# Mutating a nanobody against the efflux protein ApaG, one design at a time

The target here is ApaG, a Co2+/Mg2+ efflux protein from a Marinimicrobia bacterium; the chain modelled may be just one domain of it. The binder is a 125-residue nanobody. Both are numbered sequentially along the chains shown, so the nanobody numbers follow no antibody scheme.

Target sequence: MKNNVIITVKSKYLADKSLPQKSYFLFSYKVNILNKRADSVRLISRYWNIIDGDGNNEDIYGPGVVGQQPWIKKNERFEYTSYCPLKTPIGKMGGAFQMTKDEIEFFDVPILHFELAANQELN

Starting design: DVQLVESGGGLVQPGGSLRLSCAASGRTISDLTMGWFRQAPGKEREFVVAIIMGGVTRDAVSLEGRFTISRDNAKNTVYLQINSLRPEDTAVYYCASSEGLEYERLREPNFYDYWGQGTLVTVSS

Co-folded model of the target and the binder:
Amino acid sequence: MKNNVIITVKSKYLADKSLPQKSYFLFSYKVNILNKRADSVRLISRYWNIIDGDGNNEDIYGPGVVGQQPWIKKNERFEYTSYCPLKTPIGKMGGAFQMTKDEIEFFDVPILHFELAANQELN
Amino acid sequence: DVQLVESGGGLVQPGGSLRLSCAASGRTISDLTMGWFRQAPGKEREFVVAIIMGGVTRDAVSLEGRFTISRDNAKNTVYLQINSLRPEDTAVYYCASSEGLEYERLREPNFYDYWGQGTLVTVSS
Repeated sequence: MKNNVIITVKSKYLADKSLPQKSYFLFSYKVNILNKRADSVRLISRYWNIIDGDGNNEDIYGPGVVGQQPWIKKNERFEYTSYCPLKTPIGKMGGAFQMTKDEIEFFDVPILHFELAANQELN
Repeated sequence: DVQLVESGGGLVQPGGSLRLSCAASGRTISDLTMGWFRQAPGKEREFVVAIIMGGVTRDAVSLEGRFTISRDNAKNTVYLQINSLRPEDTAVYYCASSEGLEYERLREPNFYDYWGQGTLVTVSS
């Protein structure tokens, strides 16, 4: 189902806040939600699936994002930053936001898995 | 086992400031997620602020940045600095710790494994 809500995510490895010798690799991720629908939508809940480099899998559900359940108007963006620790220097994260236009009918907006990688070296 | 002992509570005037301490034993606090919660009479325990292993902090948006967590690893102690105190800040303040790493679960009381006994902060009305 096409919902015309566009989600983009940019991640960053935080070397200065990581402790590789303790298997602690911290990433930030900045989420941008663009509402291209004709109506306003409200973000109700989040789901995150987190997979580390060893294949360990974790599912996180919760209300809102960063303590908020924003209404996002037509052509408006909502942006926030959050953090994801991994036990490995590489992994991936993805999920969905549950949204509504009227607080009666709800729909999911998928977030394709994006990579979390401590190695910032590119060819 | 982690043991947590809060101190520093008391009676303060509106607009004042207070620093609470949470002395930890049994584990090194820099290896844990540490958080502060509060419970006002007749209300549920609510999230105030937390700090994770890498030093990133998260506070409750509704508290408008008036609450700051810090830690002193040499003393194995976590602090809560409370500024611009209001009568609605009157509560028992609890320190809590977690072995968990999930930043996205910091606001959840059930994420935390060990709790202190609490220290009472009273803001005169």

Every complex described below was modelled, and every verdict on binding was predicted from those models; nothing was measured in a lab.

The starting design sat on a patch of target strands, with nearby loops at the edge. CDR3 did most of the work. Its E104 formed a salt bridge with the target's R46, hydrogen bonded to Y29 and S82, and lay against W48 and I60. Next to it, Y103 rested on S82 and Y83, L101 touched Y24 and P85, and E102 sat close to E58, another acid. From CDR2, I52 met L26, M53 covered L19, K22 and Y24, and V56 reached K17 and Y83. The G54 backbone hydrogen bonded to Y24. In CDR1, D31 paired with K22.

Each mutation below was made on the current lead, meaning the best design up to that point.

## 1. L101N

This mutation replaced a greasy CDR3 leucine with a polar asparagine. L101 had been in contact with the target's Y24 and P85.

L101N was evaluated for its effect on binding to the target, and the predicted call was neutral. The starting design stayed the current lead.

N101 still touched Y24 and P85. The backbone hydrogen bond to Y24 passed from G54 to M53. Asparagine is close to leucine in size, which probably let it fill the same spot.

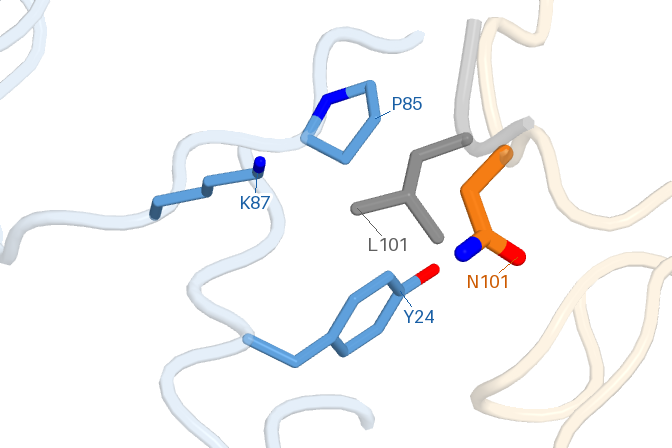
Close-up of L101N, with the old side chain in gray, the new one in orange and the target's Y24, P85 and K87 in blue. Dashes in these pictures mark polar contacts in a single prediction; a bond that most other predictions lack is treated as absent in the text.

## 2. E104S

Here the acid at the heart of CDR3 became a small serine. E104 held the salt bridge to R46, the hydrogen bonds to Y29 and S82, and the contacts with W48 and I60.

Think of E104S as a steep predicted downgrade to binding. The current lead was unchanged.

The model could not place this design on the target with any confidence, so there are no new contacts to read. Serine has no charge to offer R46 and is much shorter than glutamate, which likely accounts for the loss.

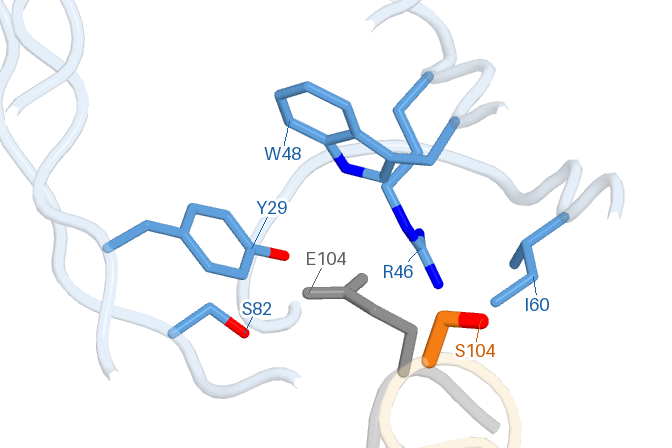
Close-up of E104S, with the variant laid onto the earlier design's pose and the target's Y29, R46, W48, I60 and S82 drawn.

## 3. E102Q

This mutation swapped a negative glutamate for a neutral glutamine of nearly the same size. E102 had been lying against the target's E58, acid beside acid.

With E102Q in place, the current lead was expected to be outperformed as a binder of the target, by a clear margin. E102Q was carried forward.

Q102 hydrogen bonded to E58 and also touched I60 and P85. The likely reason is charge: two acids repel each other, while a neutral amide can sit beside an acid and bond to it.

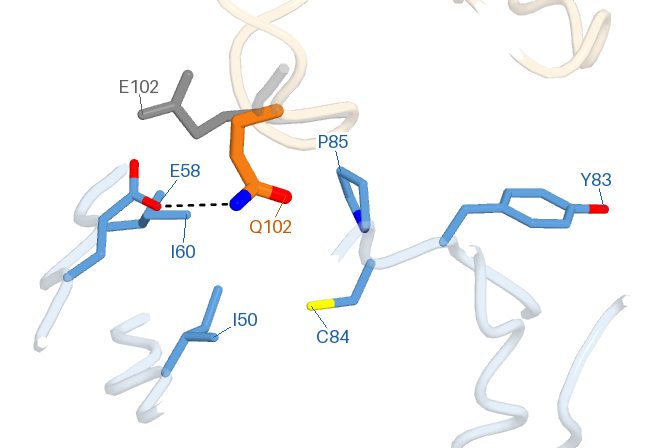
Close-up of E102Q, with the target's I50, E58, I60, Y83, C84 and P85 drawn.

## 4. D31T

In CDR1, an aspartate gave way to a neutral threonine. D31 had been forming a salt bridge with the target's K22.

Now, when it came to D31T, binding to the target was predicted to get worse, plainly though not drastically. The current lead kept D31.

T31 had only a faint contact with K22, and the backbone hydrogen bond to Y24 moved from G54 to M53. Losing the negative charge opposite a lysine probably explains the drop.

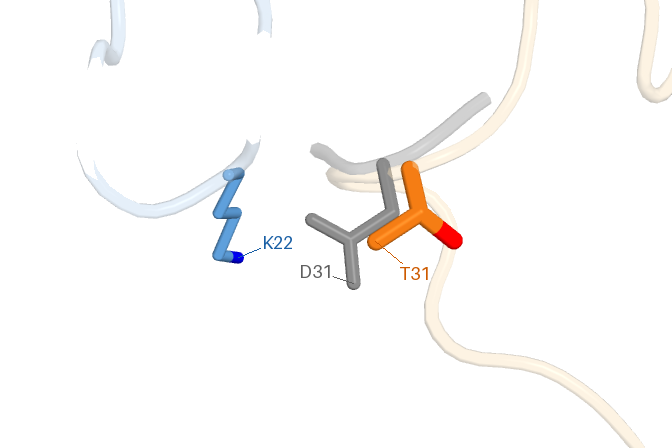
Close-up of D31T, with the target's K22 drawn.

## 5. Y103F

Tyrosine to phenylalanine removes a single hydroxyl and keeps the ring. Y103 had been resting on the target's S82 and Y83.

Y103F was evaluated for its effect on binding to the target, and the predicted call was strongly unfavorable. Y103 stayed.

F103 kept Y83 but lost S82. Elsewhere, Q102 let go of P85 and V56 picked up L26. The missing hydroxyl is the only chemical difference, so the site seems to want some polarity here, though the modelled contacts don't show exactly how it helps.

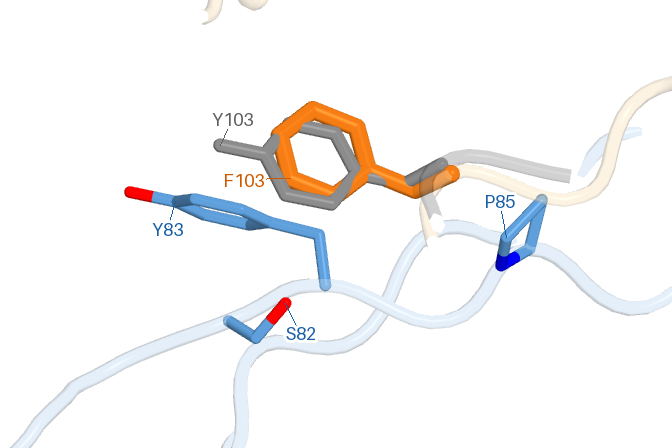
Close-up of Y103F, with the target's S82, Y83 and P85 drawn.

## 6. L101N, on the E102Q background

The mutation from the first design came round again, this time with Q102 next door. In this lead, L101 touched Y24 only.

Think of L101N in this setting as an upgrade to predicted binding, and a clear one. It was carried forward, giving a lead with both E102Q and L101N.

N101 kept the contact with Y24. M53 took over the backbone hydrogen bond to Y24 from G54 and lost its contact with K22. These changes don't explain the gain by themselves. Since the same mutation was neutral beside E102, its value may depend on its neighbor.

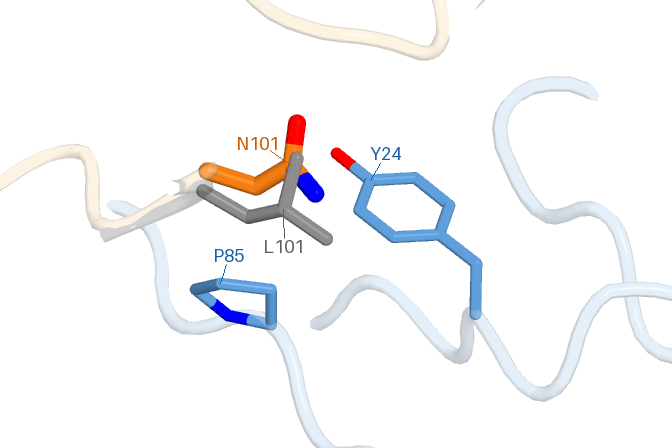
Close-up of L101N on the E102Q background, with the target's Y24 and P85 drawn.

## 7. Y103R

This mutation put a long, positively charged arginine where the aromatic Y103 had been in contact with S82 and Y83.

Were Y103R to go ahead, the current lead would be the better binder of the target by a wide margin, according to the prediction. Y103 stayed again.

No trustworthy placement on the target came out of the model. Arginine has no aromatic ring and brings a charge, and either could plausibly be the problem.

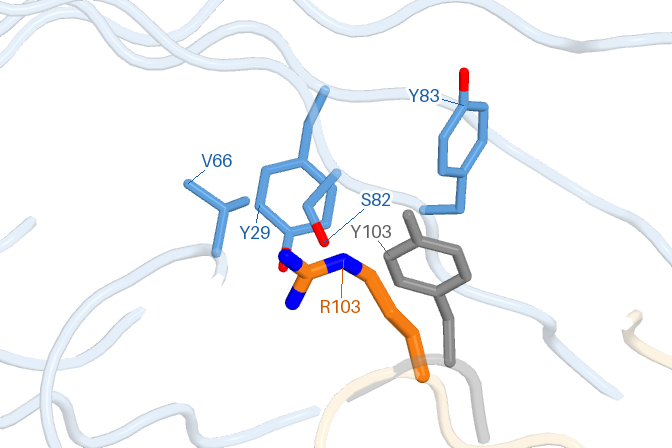
Close-up of Y103R, with the variant laid onto the earlier design's pose and the target's Y29, V66, S82 and Y83 drawn.

## 8. M53F

A flexible CDR2 methionine was exchanged for a rigid aromatic ring. M53 had been covering L19 and Y24, with its backbone hydrogen bonded to Y24.

Now, when it came to M53F, binding to the target was predicted to get much worse. M53 was retained.

On paper, F53 looked well placed: it touched L19, K22 and Y24 and kept the backbone hydrogen bond. However, I52 lost its contact with L26. The bulkier, stiffer ring may have disturbed its neighbor, but the contacts alone don't account for so large a fall.

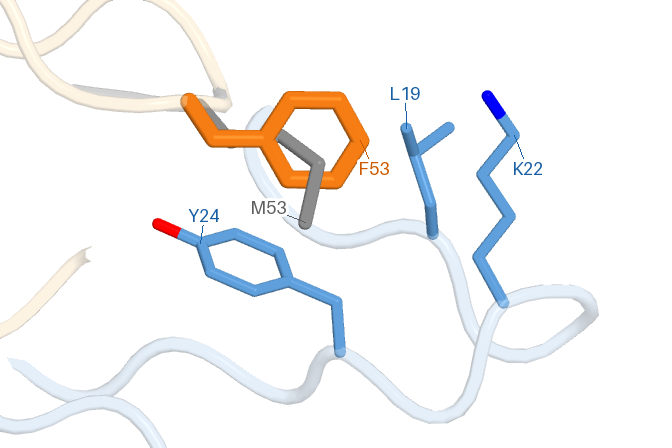
Close-up of M53F, with the target's L19, K22 and Y24 drawn.

## 9. G100N

This CDR3 glycine had no steady contact with the target. The mutation gave it a polar side chain.

G100N was evaluated for its effect on binding to the target, and the predicted call was clearly favorable. It joined E102Q and L101N in the current lead.

N100 made no steady contact either. Nearby, R105 gave up a hydrogen bond to the backbone of D59 and lay against I60 instead. Asparagine is generally less flexible than glycine, so a steadier loop is possible, but the contacts don't settle it.

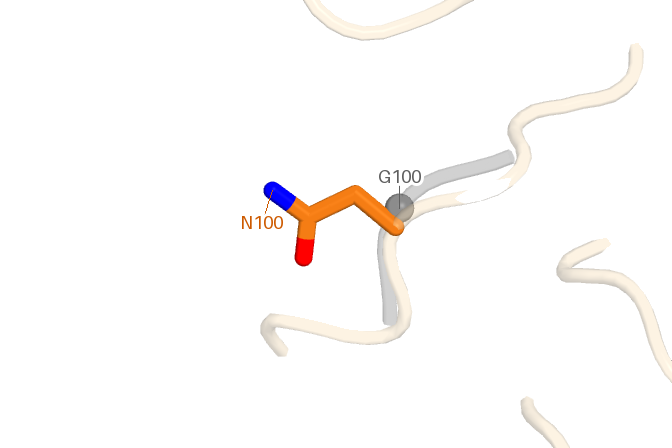
Close-up of G100N, with no target residue near enough to be drawn.

## 10. G54S

Serine adds only a small side chain to glycine. G54, in CDR2, was just grazing the target's K17 and Y24.

Think of G54S as a severe downgrade to predicted binding. G54 stayed.

The model gave no dependable pose. With so small an addition, the likeliest explanation is that there is little spare room at this position.

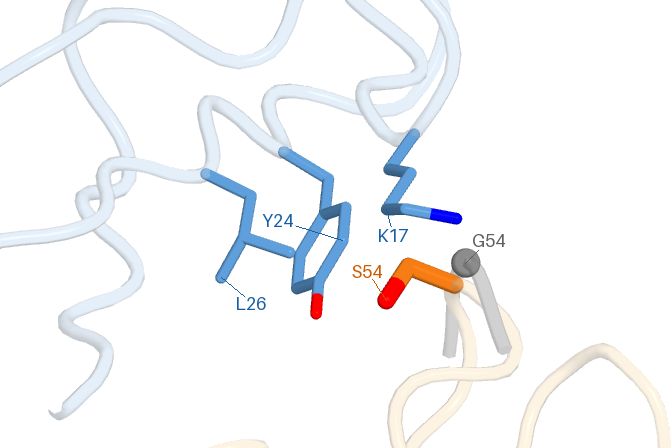
Close-up of G54S, with the variant laid onto the earlier design's pose and the target's K17, Y24 and L26 drawn.

## 11. S98A

This mutation removed a hydroxyl at the start of CDR3, from a serine with no steady contact with the target.

With S98A, the current lead was predicted to be matched as a binder of the target. S98 was kept.

A98 made no steady contact either. R105 swapped its contact with I60 for a hydrogen bond to the D59 backbone. A small change away from the interface would be expected to matter little.

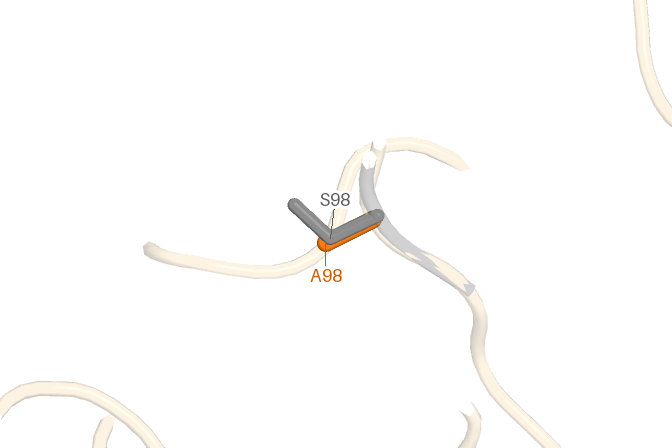
Close-up of S98A, with no target residue near enough to be drawn.

## 12. P109L

Late in CDR3, a rigid proline became a flexible leucine. P109 had no steady contact with the target.

Now, when it came to P109L, predicted binding to the target stayed where it was. The current lead was unchanged.

L109 did not reach the target either, which fits the flat result.

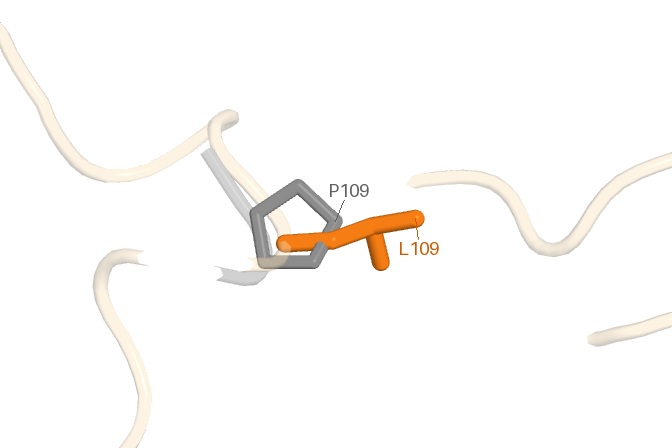
Close-up of P109L, with no target residue near enough to be drawn.

## 13. D31T, on the newer lead

The CDR1 mutation was tried again, now alongside Q102, N101 and N100. D31 still formed its salt bridge with K22.

D31T was evaluated for its effect on binding to the target, and this time the predicted call was neutral. The lead kept D31.

T31 rested against K22 more firmly than in the earlier attempt, while R105 lost I60. That contact may have made up for the missing charge, so the salt bridge looks helpful but not essential.

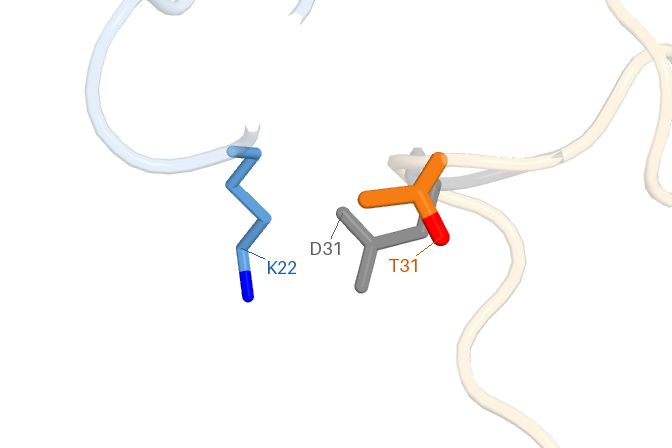
Close-up of D31T on the newer lead, with the target's K22 drawn.

## 14. Y103L

Leucine is greasy like part of tyrosine, but has neither ring nor hydroxyl. Y103 was still in contact with S82 and Y83.

Think of Y103L as a large downgrade to predicted binding. Y103 stayed.

L103 only brushed Y83, and the whole pose shifted. The smaller, non-aromatic side chain probably couldn't cover the same surface.

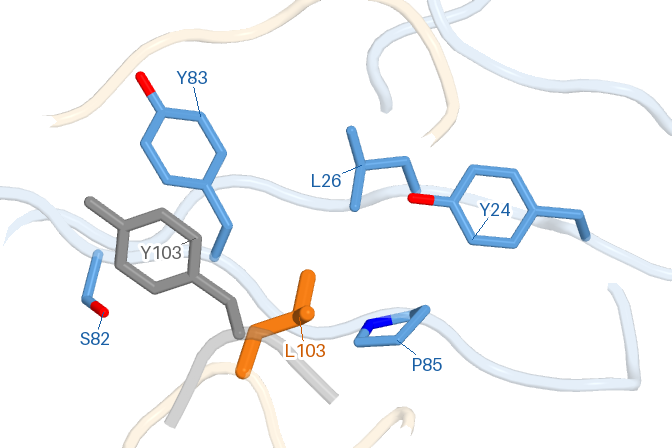
Close-up of Y103L, with the target's Y24, L26, S82, Y83 and P85 drawn.

## 15. Q102N

This mutation kept the amide but shortened the side chain by one carbon. Q102 had been hydrogen bonding to E58 and touching I60.

If Q102N went ahead, the current lead would be much the better binder of the target, the prediction said. Q102 was retained.

N102 kept the hydrogen bond to E58 but lost I60, and R105 lost I60 too. Reach seems to matter here as well as polarity.

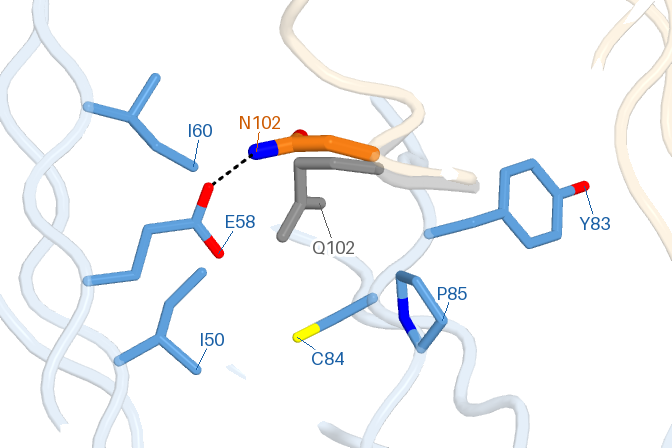
Close-up of Q102N, with the target's I50, E58, I60, Y83, C84 and P85 drawn.

## 16. G54D

Here the tight CDR2 glycine, lightly touching K17 and Y24, was given a negatively charged side chain.

Now, when it came to G54D, binding to the target was predicted to get far worse. G54 stayed.

The complex could not be modelled with confidence. A nearby lysine might have been expected to welcome an acid, but any such benefit evidently didn't make up for the added bulk.

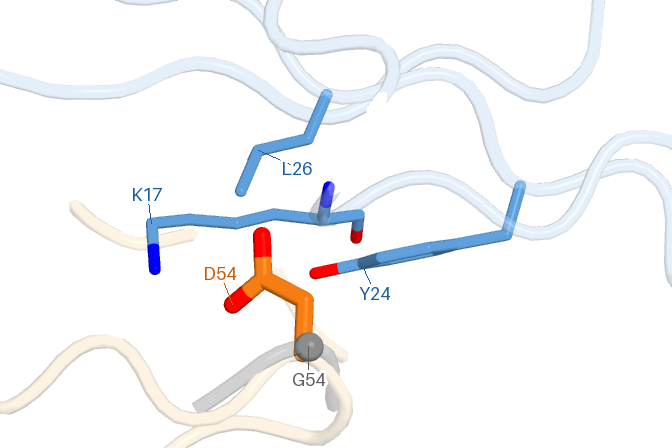
Close-up of G54D, with the variant laid onto the earlier design's pose and the target's K17, Y24 and L26 drawn.

## 17. G54F

The same glycine was replaced with a large aromatic residue, again starting from light contact with K17 and Y24.

G54F was evaluated for its effect on binding to the target, and the predicted call was heavily unfavorable. The current lead held.

Once more, the model offered no reliable pose. Size is the simplest reading, as phenylalanine is far larger than glycine.

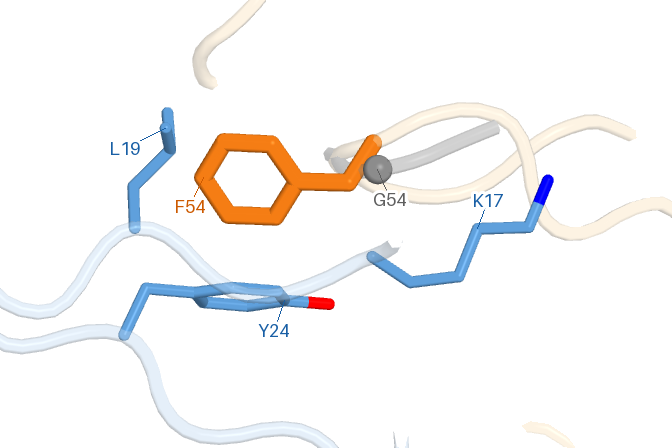
Close-up of G54F, with the target's K17, L19 and Y24 drawn.

## 18. Y103W

Tryptophan keeps an aromatic ring system and a polar group, but is bigger than tyrosine. Y103 was touching S82 and Y83.

Think of Y103W as another large downgrade to predicted binding. Y103 remained in the lead.

W103 held on to both S82 and Y83 and even gained a hydrogen bond to S82. The contacts therefore don't explain the result, though the extra size may be poorly tolerated.

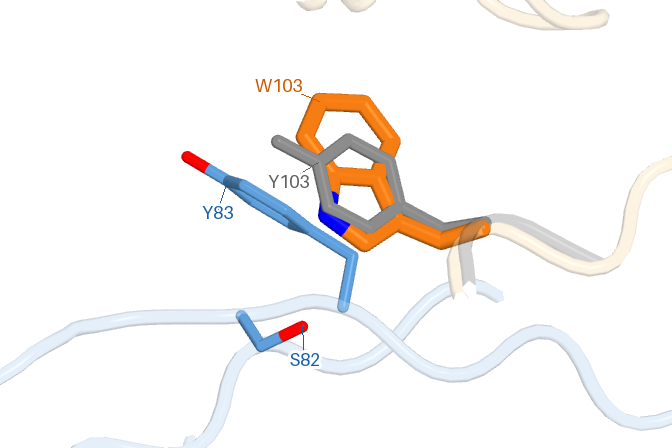
Close-up of Y103W, with the target's S82 and Y83 drawn.

## The final design

The overall best was the design carrying E102Q, L101N and G100N, predicted to bind far better than the starting design, with a confidently modelled interface.

Final design: DVQLVESGGGLVQPGGSLRLSCAASGRTISDLTMGWFRQAPGKEREFVVAIIMGGVTRDAVSLEGRFTISRDNAKNTVYLQINSLRPEDTAVYYCASSENNQYERLREPNFYDYWGQGTLVTVSS

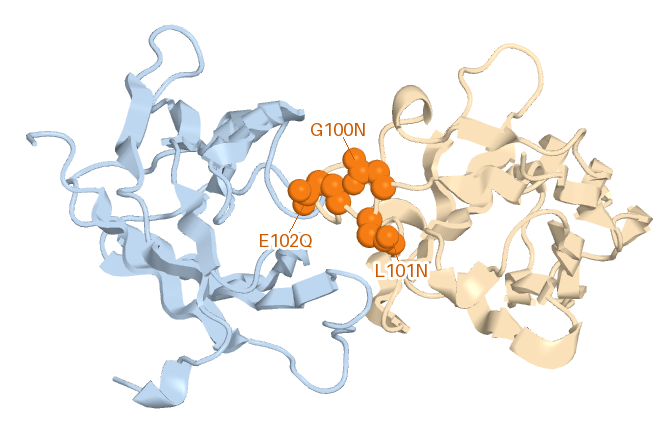
The whole final complex, with the target in pale blue, the binder in pale orange and the side chains that differ from the start as orange spheres.

## What this target wants from a binder

The predictions favor a CDR3 that matches the target's strands closely. At 104, keep a glutamate, which can pair with R46 and reach Y29 and S82; only serine was tried instead, and it failed badly in the model. At 103, keep tyrosine. Phenylalanine, leucine, arginine and tryptophan were all predicted to be far worse, so neither a ring nor good-looking contacts were enough.

At 102, beside E58, the best choice was a neutral amide long enough to reach I60 as well: glutamine beat glutamate, and asparagine fell well short of glutamine. At 101, asparagine is worth having next to Q102, but it made no difference next to E102. G100N helped without touching the target, for reasons that remain unclear.

In CDR2, leave G54 bare, since small, charged and bulky side chains all failed there. Methionine suits 53 better than phenylalanine does. In CDR1, an acid facing K22 is the safer choice, though threonine matched it in the later lead. Positions 98 and 109 looked tolerant of the one change tried at each.

Above all, avoid placing an acid against E58, adding bulk at 54, or giving up the charge at 104.